The starting design is a 94-residue minibinder that rests against its target, the ribonuclease VapC, mainly through its third and fourth helices. All structures and binding effects described here are computed rather than measured.

Target sequence: MAEEPRRALLDTSAVITPPTTQQLGRYADEVAVSVITIAELQYGVTAADDPLEQMRRRQRVQHTLDVFEVLPFDIPTTEYYGALATLVRRGGRNPRARRMDLQMAATAARHGLMLLTRNAGDFAGLDSALTVIDLSQ

Starting binder sequence: GEEEKRRAEKAIAEEALEAFMNLGEREARRETYRVLRRHGVSEHKAAWAARQIRRIFRRLAERRRDSGDEEALRERFLEAAMYLLKYVVMRDDD

This is the structural model for those sequences.
Amino acid sequence: MAEEPRRALLDTSAVITPPTTQQLGRYADEVAVSVITIAELQYGVTAADDPLEQMRRRQRVQHTLDVFEVLPFDIPTTEYYGALATLVRRGGRNPRARRMDLQMAATAARHGLMLLTRNAGDFAGLDSALTVIDLSQ
Amino acid sequence: GEEEKRRAEKAIAEEALEAFMNLGEREARRETYRVLRRHGVSEHKAAWAARQIRRIFRRLAERRRDSGDEEALRERFLEAAMYLLKYVVMRDDD
Repeated sequence: MAEEPRRALLDTSAVITPPTTQQLGRYADEVAVSVITIAELQYGVTAADDPLEQMRRRQRVQHTLDVFEVLPFDIPTTEYYGALATLVRRGGRNPRARRMDLQMAATAARHGLMLLTRNAGDFAGLDSALTVIDLSQ
Repeated sequence: GEEEKRRAEKAIAEEALEAFMNLGEREARRETYRVLRRHGVSEHKAAWAARQIRRIFRRLAERRRDSGDEEALRERFLEAAMYLLKYVVMRDDD
């Protein structure tokens, strides 16, 4: 009998330094990334001063687009973004301080995905809305 | 070491490509699993990798449908599959 695949979203840190297959085997049969991660990778291309590093970062963008499903930041996802911002404010924090992280989390929540990251502290306070897996541990 | 590993990554990607170009997706995924196993990839890694390689092919084939450019599909698939193998599946543990 085929079971529903477990799906996870990699944040930008998990794209730059991918999880091992053992880590993925515990949590995810399939992985996706947010278009927000693609935006961050593109920013990193032009931010690099070294031409060889720019070329390597361009290649990473191409590979990321080919290897992973890329989820859009669509209108339904904006509703989740607003709800997550409320959780951040209730926790006494400024949701504007980490807008792109919150947008990636909203993408994960909107699609019922767990979020895999090497920077779990960036997503503190969102436990009621999504599961965050810390890959640095 | 590194050269032998790169040859294995390329061989796996090339055999997977031929499987996906010539077989139904289910059979191609099974063949990809067997190829990975022959190259020493563990059972769970091979199963996971074969599913991801199937998804890569499906995604790239859909993007190439309008152009019909089979050569572009082959090239992009090989690059994507080799990337997955090098940086996720067959990466040395730290």

On binder helix 3, Trp48 lies against target Thr21, Leu24 and Asp29, while Arg51 and Arg55 form salt bridges with an acidic patch made of target Asp29, Glu30 and Glu69. Binder Arg59 hydrogen-bonds to the backbone of target Asp66 and Val67, and binder Arg63 and Arg76 pair with the charge of that aspartate. On helix 4, binder Tyr83 meets target His63, and binder Val88 reaches target Pro18 and Thr21.

## Variant 1: Glu79 to Ser

Mutating Glu79 to Ser is predicted to enhance affinity relative to the starting design. The glutamate, on binder helix 4, only grazes target His63, whereas serine hydrogen-bonds to it. The short side chain probably places its hydroxyl at a suitable distance from the ring. Ser79 is carried forward.

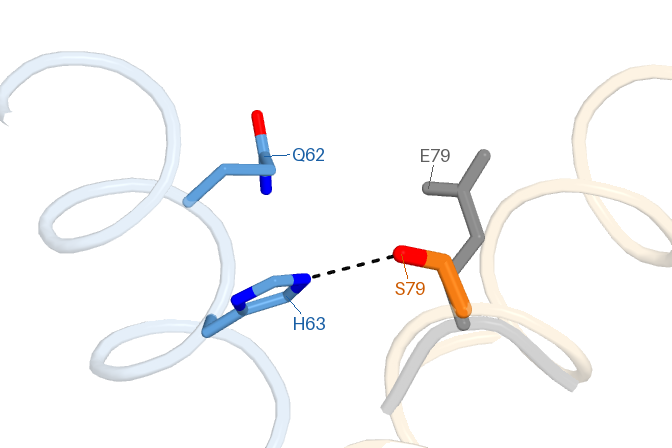
Glu79 to Ser beside target Gln62 and His63, with the old side chain in gray, the new one in orange and target residues in blue. The close-ups each come from a single predicted structure, whose polar contacts are dashed; only those that persist from model to model count as bonds in the text.

## Variant 2: Ala80 to Lys

This variant changes Ala80 to Lys, and the computed effect on binding is strongly destabilizing. The alanine, on binder helix 4, lies just within reach of target Asp66 and Val67. The lysine variant cannot be placed reliably on the target, so its contacts are unknown, but a long side chain may not fit here. Ala80 stays.

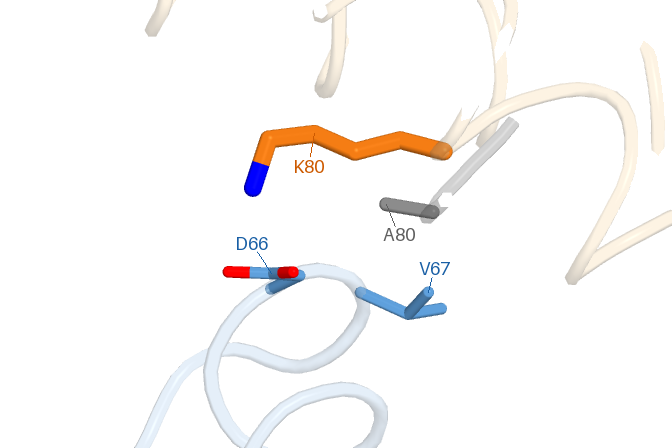
Ala80 to Lys, with target Asp66 and Val67.

## Variant 3: Arg64 to Phe

The mutation modeled here is Arg64 to Phe, and it appears to enhance binding. Neither side chain at this helix 3 position keeps a contact with the target, so the interface does not explain the gain. Phe64 is carried forward.

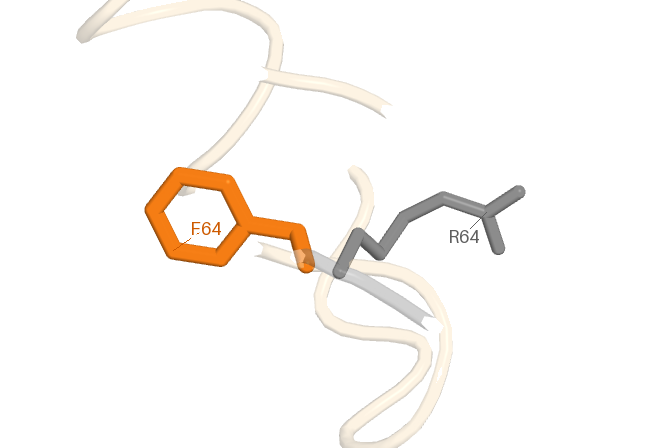
Arg64 to Phe, with no target residue near enough to be drawn.

## Variant 4: Arg59 to Val

Changing Arg59 to Val is expected to lower binding sharply. From binder helix 3, arginine lies against target Asp66 and hydrogen-bonds to the backbone of Asp66 and Val67. Valine only brushes target Leu65 and Asp66, and binder Arg55, Arg63 and Val88 also lose contacts. A short, branched, nonpolar side chain seems a poor match for this polar site, and Arg59 is retained.

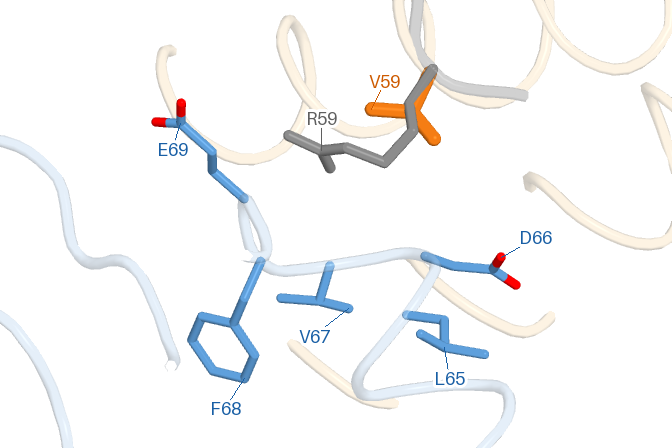
Arg59 to Val, facing target Leu65 through Glu69.

## Variant 5: Gln52 to Asn

After mutation of Gln52 to Asn, predicted binding is better than that of the best design so far. Both amides hydrogen-bond from binder helix 3 to the backbone of target Asp29, so the contacts alone do not account for the difference. The shorter asparagine may give up less freedom in forming that bond. Asn52 is carried forward.

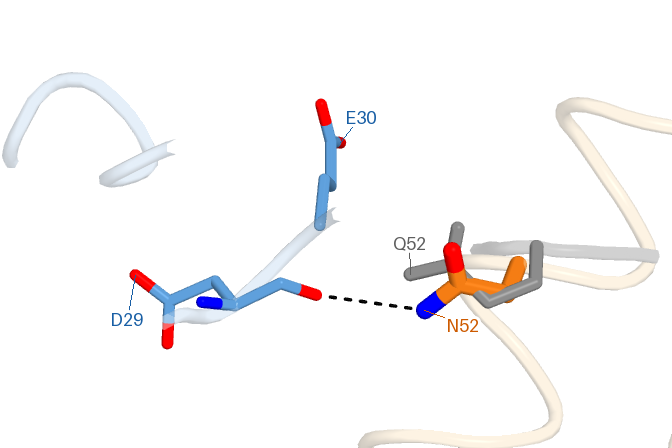
Gln52 to Asn, with target Asp29 and Glu30.

## Variant 6: Arg59 to Leu

Compared with the best design so far, Arg59 to Leu is predicted to reduce affinity greatly. Leucine still rests on target Asp66 but cannot hydrogen-bond to the target backbone. Binder Arg55 trades its salt bridge with target Glu30 for a bond to the backbone of target Val67. Nonpolar contact with the aspartate is apparently not enough, and Arg59 stays.

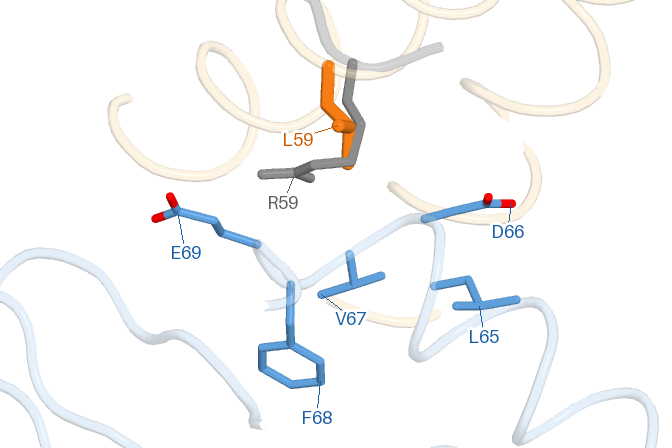
Arg59 to Leu, facing target Leu65 through Glu69.

## Variant 7: Arg59 to Glu

Here the change is Arg59 to Glu, which is computed to be strongly destabilizing for binding. Glutamate gives up the arginine's backbone hydrogen bonds and its packing against target Asp66 and Phe68, and has only a marginal contact with target Glu69. A negative charge is probably repelled by the acidic side chains here. The mutation is not kept.

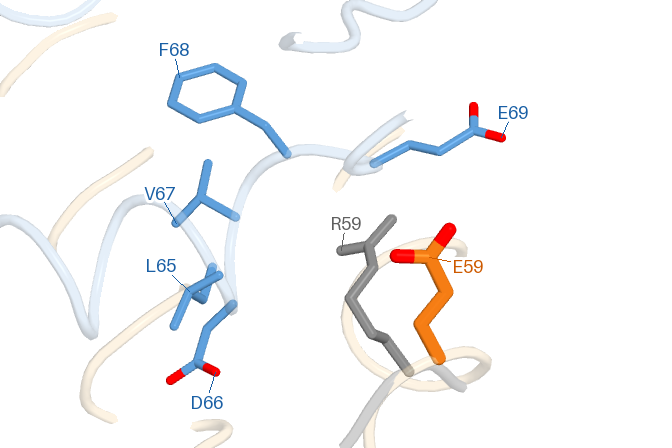
Arg59 to Glu, facing target Leu65 through Glu69.

## Variant 8: Arg51 to Lys

When Arg51 to Lys is modeled, binding appears essentially unaffected. In the best design so far, this helix 3 arginine only skims target Asp29 and Glu30, and lysine makes no lasting contact. There seems to be little to lose in an exchange that preserves the charge. Arg51 is retained.

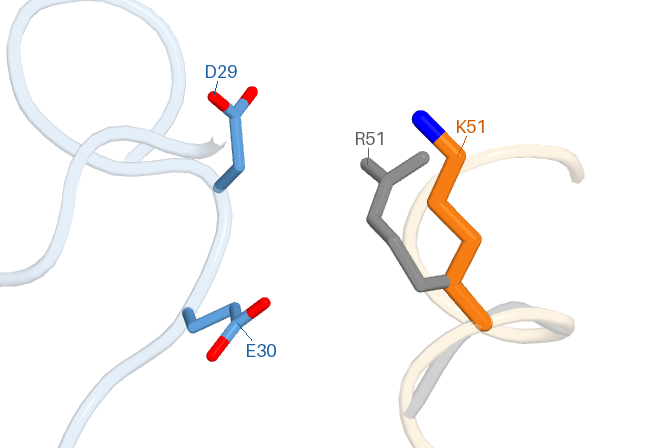
Arg51 to Lys, with target Asp29 and Glu30.

## Variant 9: Arg59 to His

Changing Arg59 to His is expected to leave binding intact. Histidine lies against target Asp66 without the arginine's backbone hydrogen bonds, so those bonds are not indispensable. Binder Arg55 loses its salt bridge with target Glu30 but gains contacts with target Val67 and Phe68.

Leucine makes similar contacts and fares far worse, so contacts explain this result poorly. One inference is that the site prefers a flat, polar group with no negative charge, which arginine and histidine both supply. Arg59 stays.

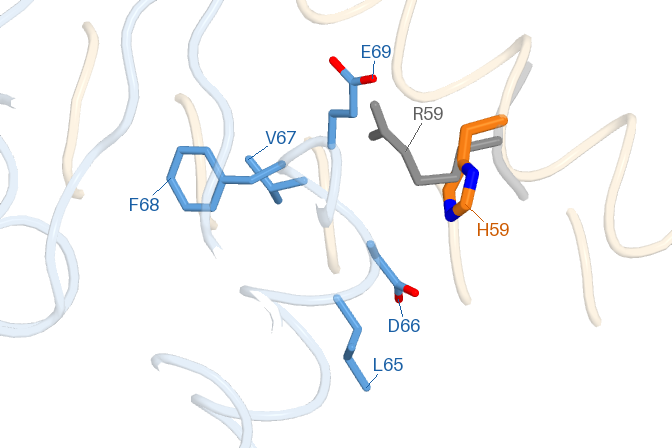
Arg59 to His, facing target Leu65 through Glu69.

## Variant 10: Ser79 to Met

With Ser79 to Met, predicted binding is far worse than that of the best design so far. The hydrogen bond to target His63 gives way to a glancing contact, and new packing of binder Ala80 against target Asp66 does not compensate. Like the original glutamate, methionine is long and fails to engage the histidine, which suggests a preference for a small polar residue. Ser79 is retained.

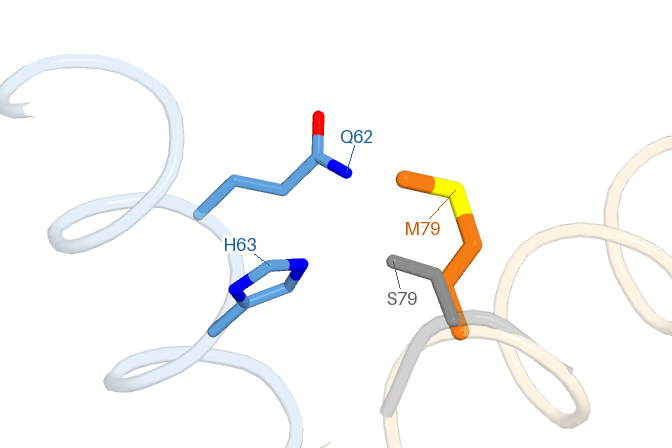
Ser79 to Met, with target Gln62 and His63.

## Variant 11: Tyr83 to Gln

Tyr83 to Gln is predicted to reduce affinity greatly relative to the best design so far. The tyrosine on binder helix 4 lies against target His63, while the glutamine variant yields no dependable model of the complex. The broad aromatic ring probably provides packing that a flexible amide cannot replace. Tyr83 stays.

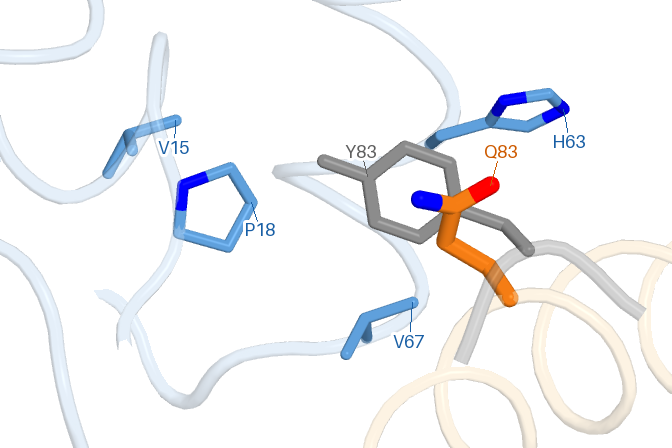
Tyr83 to Gln, with target Val15, Pro18, His63 and Val67.

## Variant 12: Arg76 to His

This variant changes Arg76 to His, with a strongly destabilizing predicted effect on binding. From binder helix 4, arginine lies along target Gln62 and forms a salt bridge with target Asp66. Histidine still touches and hydrogen-bonds to the aspartate, but it is shorter and mostly uncharged, so reach and charge probably matter here. The backbone hydrogen bond between binder Val88 and target Thr21 also disappears. Arg76 is retained.

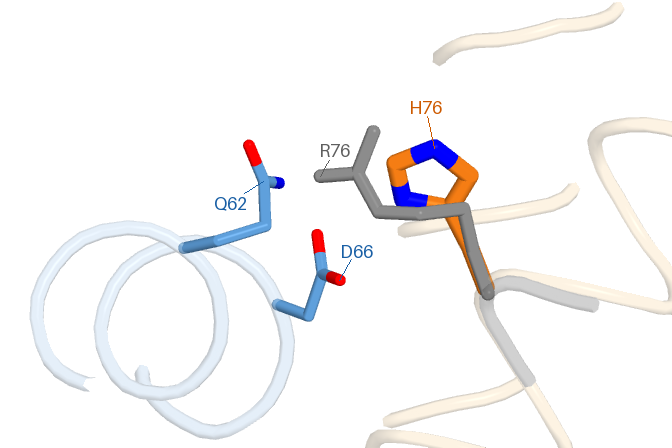
Arg76 to His, with target Gln62 and Asp66.

## Variant 13: Val88 to Met

The modeled change is Val88 to Met, and it appears to enhance binding. In the best design so far, this helix 4 valine touches target Thr20. Methionine instead extends to target Pro18, Pro19 and Phe68, while its backbone stays hydrogen-bonded to target Thr21. The longer, flexible side chain likely covers this nonpolar patch more fully. Met88 is carried forward.

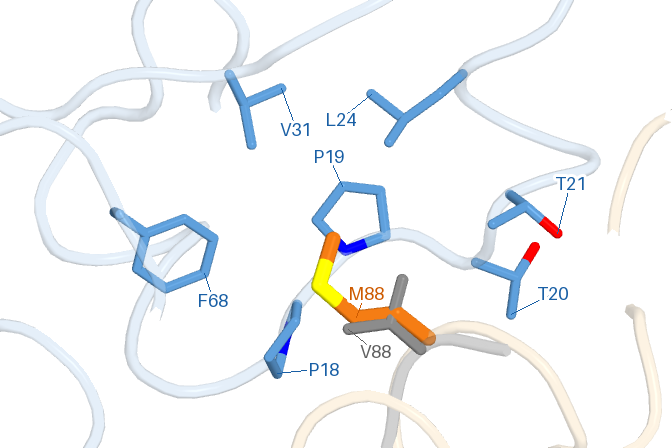
Val88 to Met, with target Pro18 through Thr21, Leu24, Val31 and Phe68.

## Variant 14: Arg91 to Thr

Mutating Arg91 to Thr is expected to leave binding about the same. This binder loop position keeps its contact with target Thr20, which binder Asp93 now also touches. Threonine loses the hydrogen bond to the backbone of target Pro18 but removes a positive charge near target Arg118, and these effects may cancel. Arg91 stays.

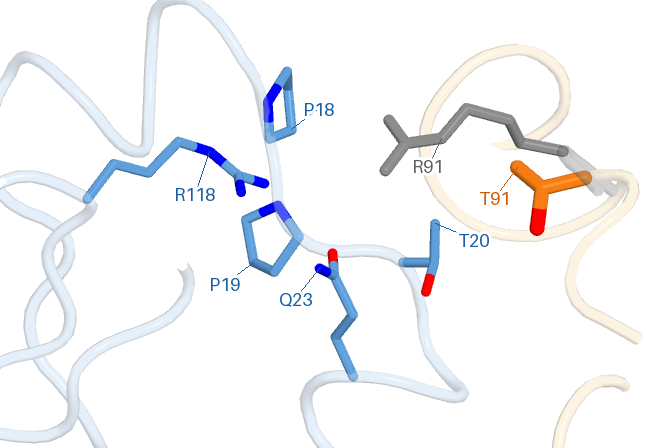
Arg91 to Thr, with target Pro18, Pro19, Thr20, Gln23 and Arg118.

## Variant 15: Asp94 to His

After Asp94 to His, computed binding is on par with that of the best design so far. The aspartate ends the binder chain and only brushes target Gln23, and histidine holds no stable contact. The position probably contributes little, and Asp94 is retained.

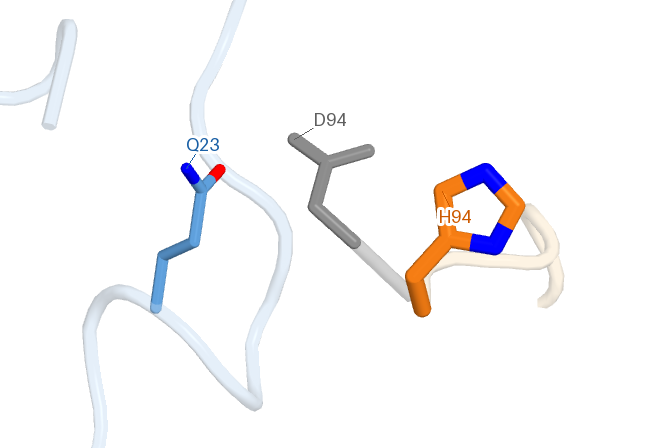
Asp94 to His, with target Gln23.

## Variant 16: Asp94 to Asn

Compared with the best design so far, Asp94 to Asn is predicted to preserve affinity. The faint contact with target Gln23 disappears, while binder Asp93 settles against target Thr20. Because asparagine is similar in size but neutral, the side-chain charge seems unimportant here. The mutation is not kept.

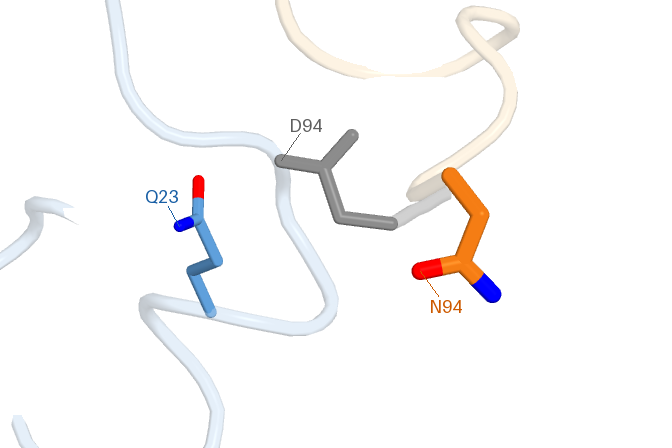
Asp94 to Asn, with target Gln23.

## Variant 17: Met88 to Glu

The change in this variant, Met88 to Glu, is computed to be strongly destabilizing for binding. Glutamate keeps a hydrogen bond from its backbone to target Thr21 but loses the packing against target Pro18, Pro19 and Phe68. Binder Arg59 and Tyr83 also lose packing, against target Asp66 and Val67 respectively. A carboxylate is probably too costly to bury on this nonpolar patch. Met88 stays.

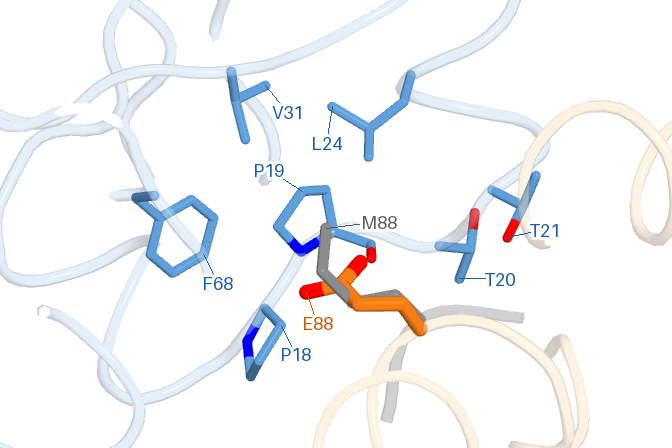
Met88 to Glu, with target Pro18 through Thr21, Leu24, Val31 and Phe68.

## Variant 18: Asp94 to Gln

When Asp94 to Gln is modeled, binding appears unchanged. Glutamine finds no steady partner in place of the slight contact with target Gln23, and binder Asp93 again meets target Thr20. This fits a chain end that lies mostly outside the interface. Asp94 is retained.

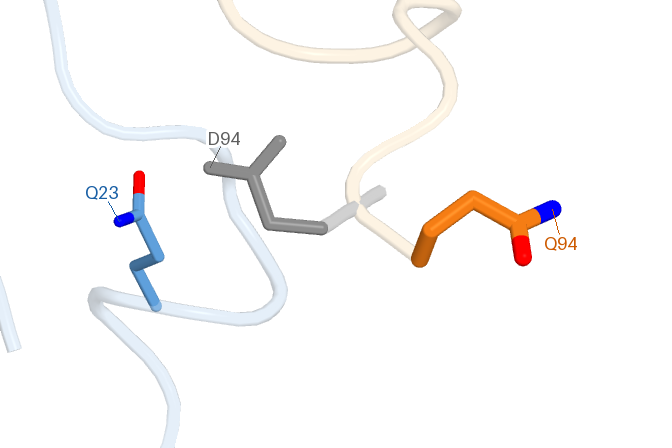
Asp94 to Gln, with target Gln23.

## The final design

The best design overall combines Glu79 to Ser, Arg64 to Phe, Gln52 to Asn and Val88 to Met. It is predicted to bind far better than the starting design, and its interface is modeled with confidence.

Final binder sequence: GEEEKRRAEKAIAEEALEAFMNLGEREARRETYRVLRRHGVSEHKAAWAARNIRRIFRRLAERFRDSGDEEALRERFLSAAMYLLKYMVMRDDD

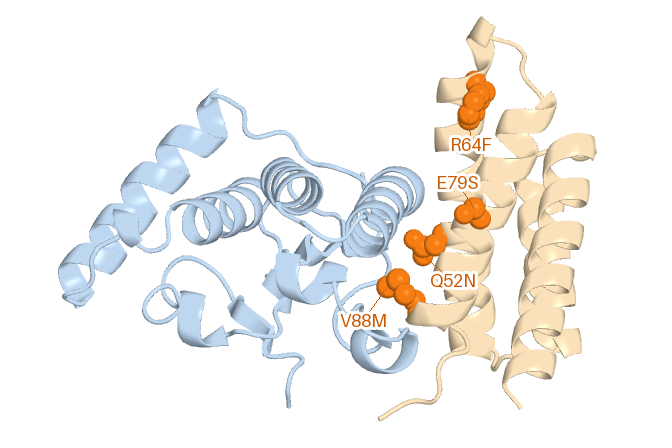
The final complex, with the target in pale blue, the binder in pale orange and side chains that differ from the start as orange spheres.

## What the target wants from a binder

The predictions favor a positively charged binder face against target Asp29, Glu30, Asp66 and Glu69. Binder Arg51, Arg55, Arg63 and Arg76 supply the salt bridges. Position 51 tolerates lysine, whereas position 76 does far better with arginine than with histidine. Position 59 accepts either arginine or histidine.

Along binder helix 4, the predictions favor a small hydrogen-bonding residue at 79 for target His63, a small residue at 80, an aromatic ring at 83 against target His63 and Val67, and a long nonpolar side chain at 88 over target Pro18, Pro19 and Phe68. Binder Asn52 and Phe64 are also favored, for reasons the contacts leave open. Binder Trp48, Ile56 and Leu60 provide further packing, although no variant tests them, and loop positions 91 and 94 tolerate the substitutions tried.

The binder changes predicted to cost most are aliphatic or acidic residues at 59, methionine at 79, lysine at 80, loss of the arginine at 76 or the ring at 83, and a negative charge at 88.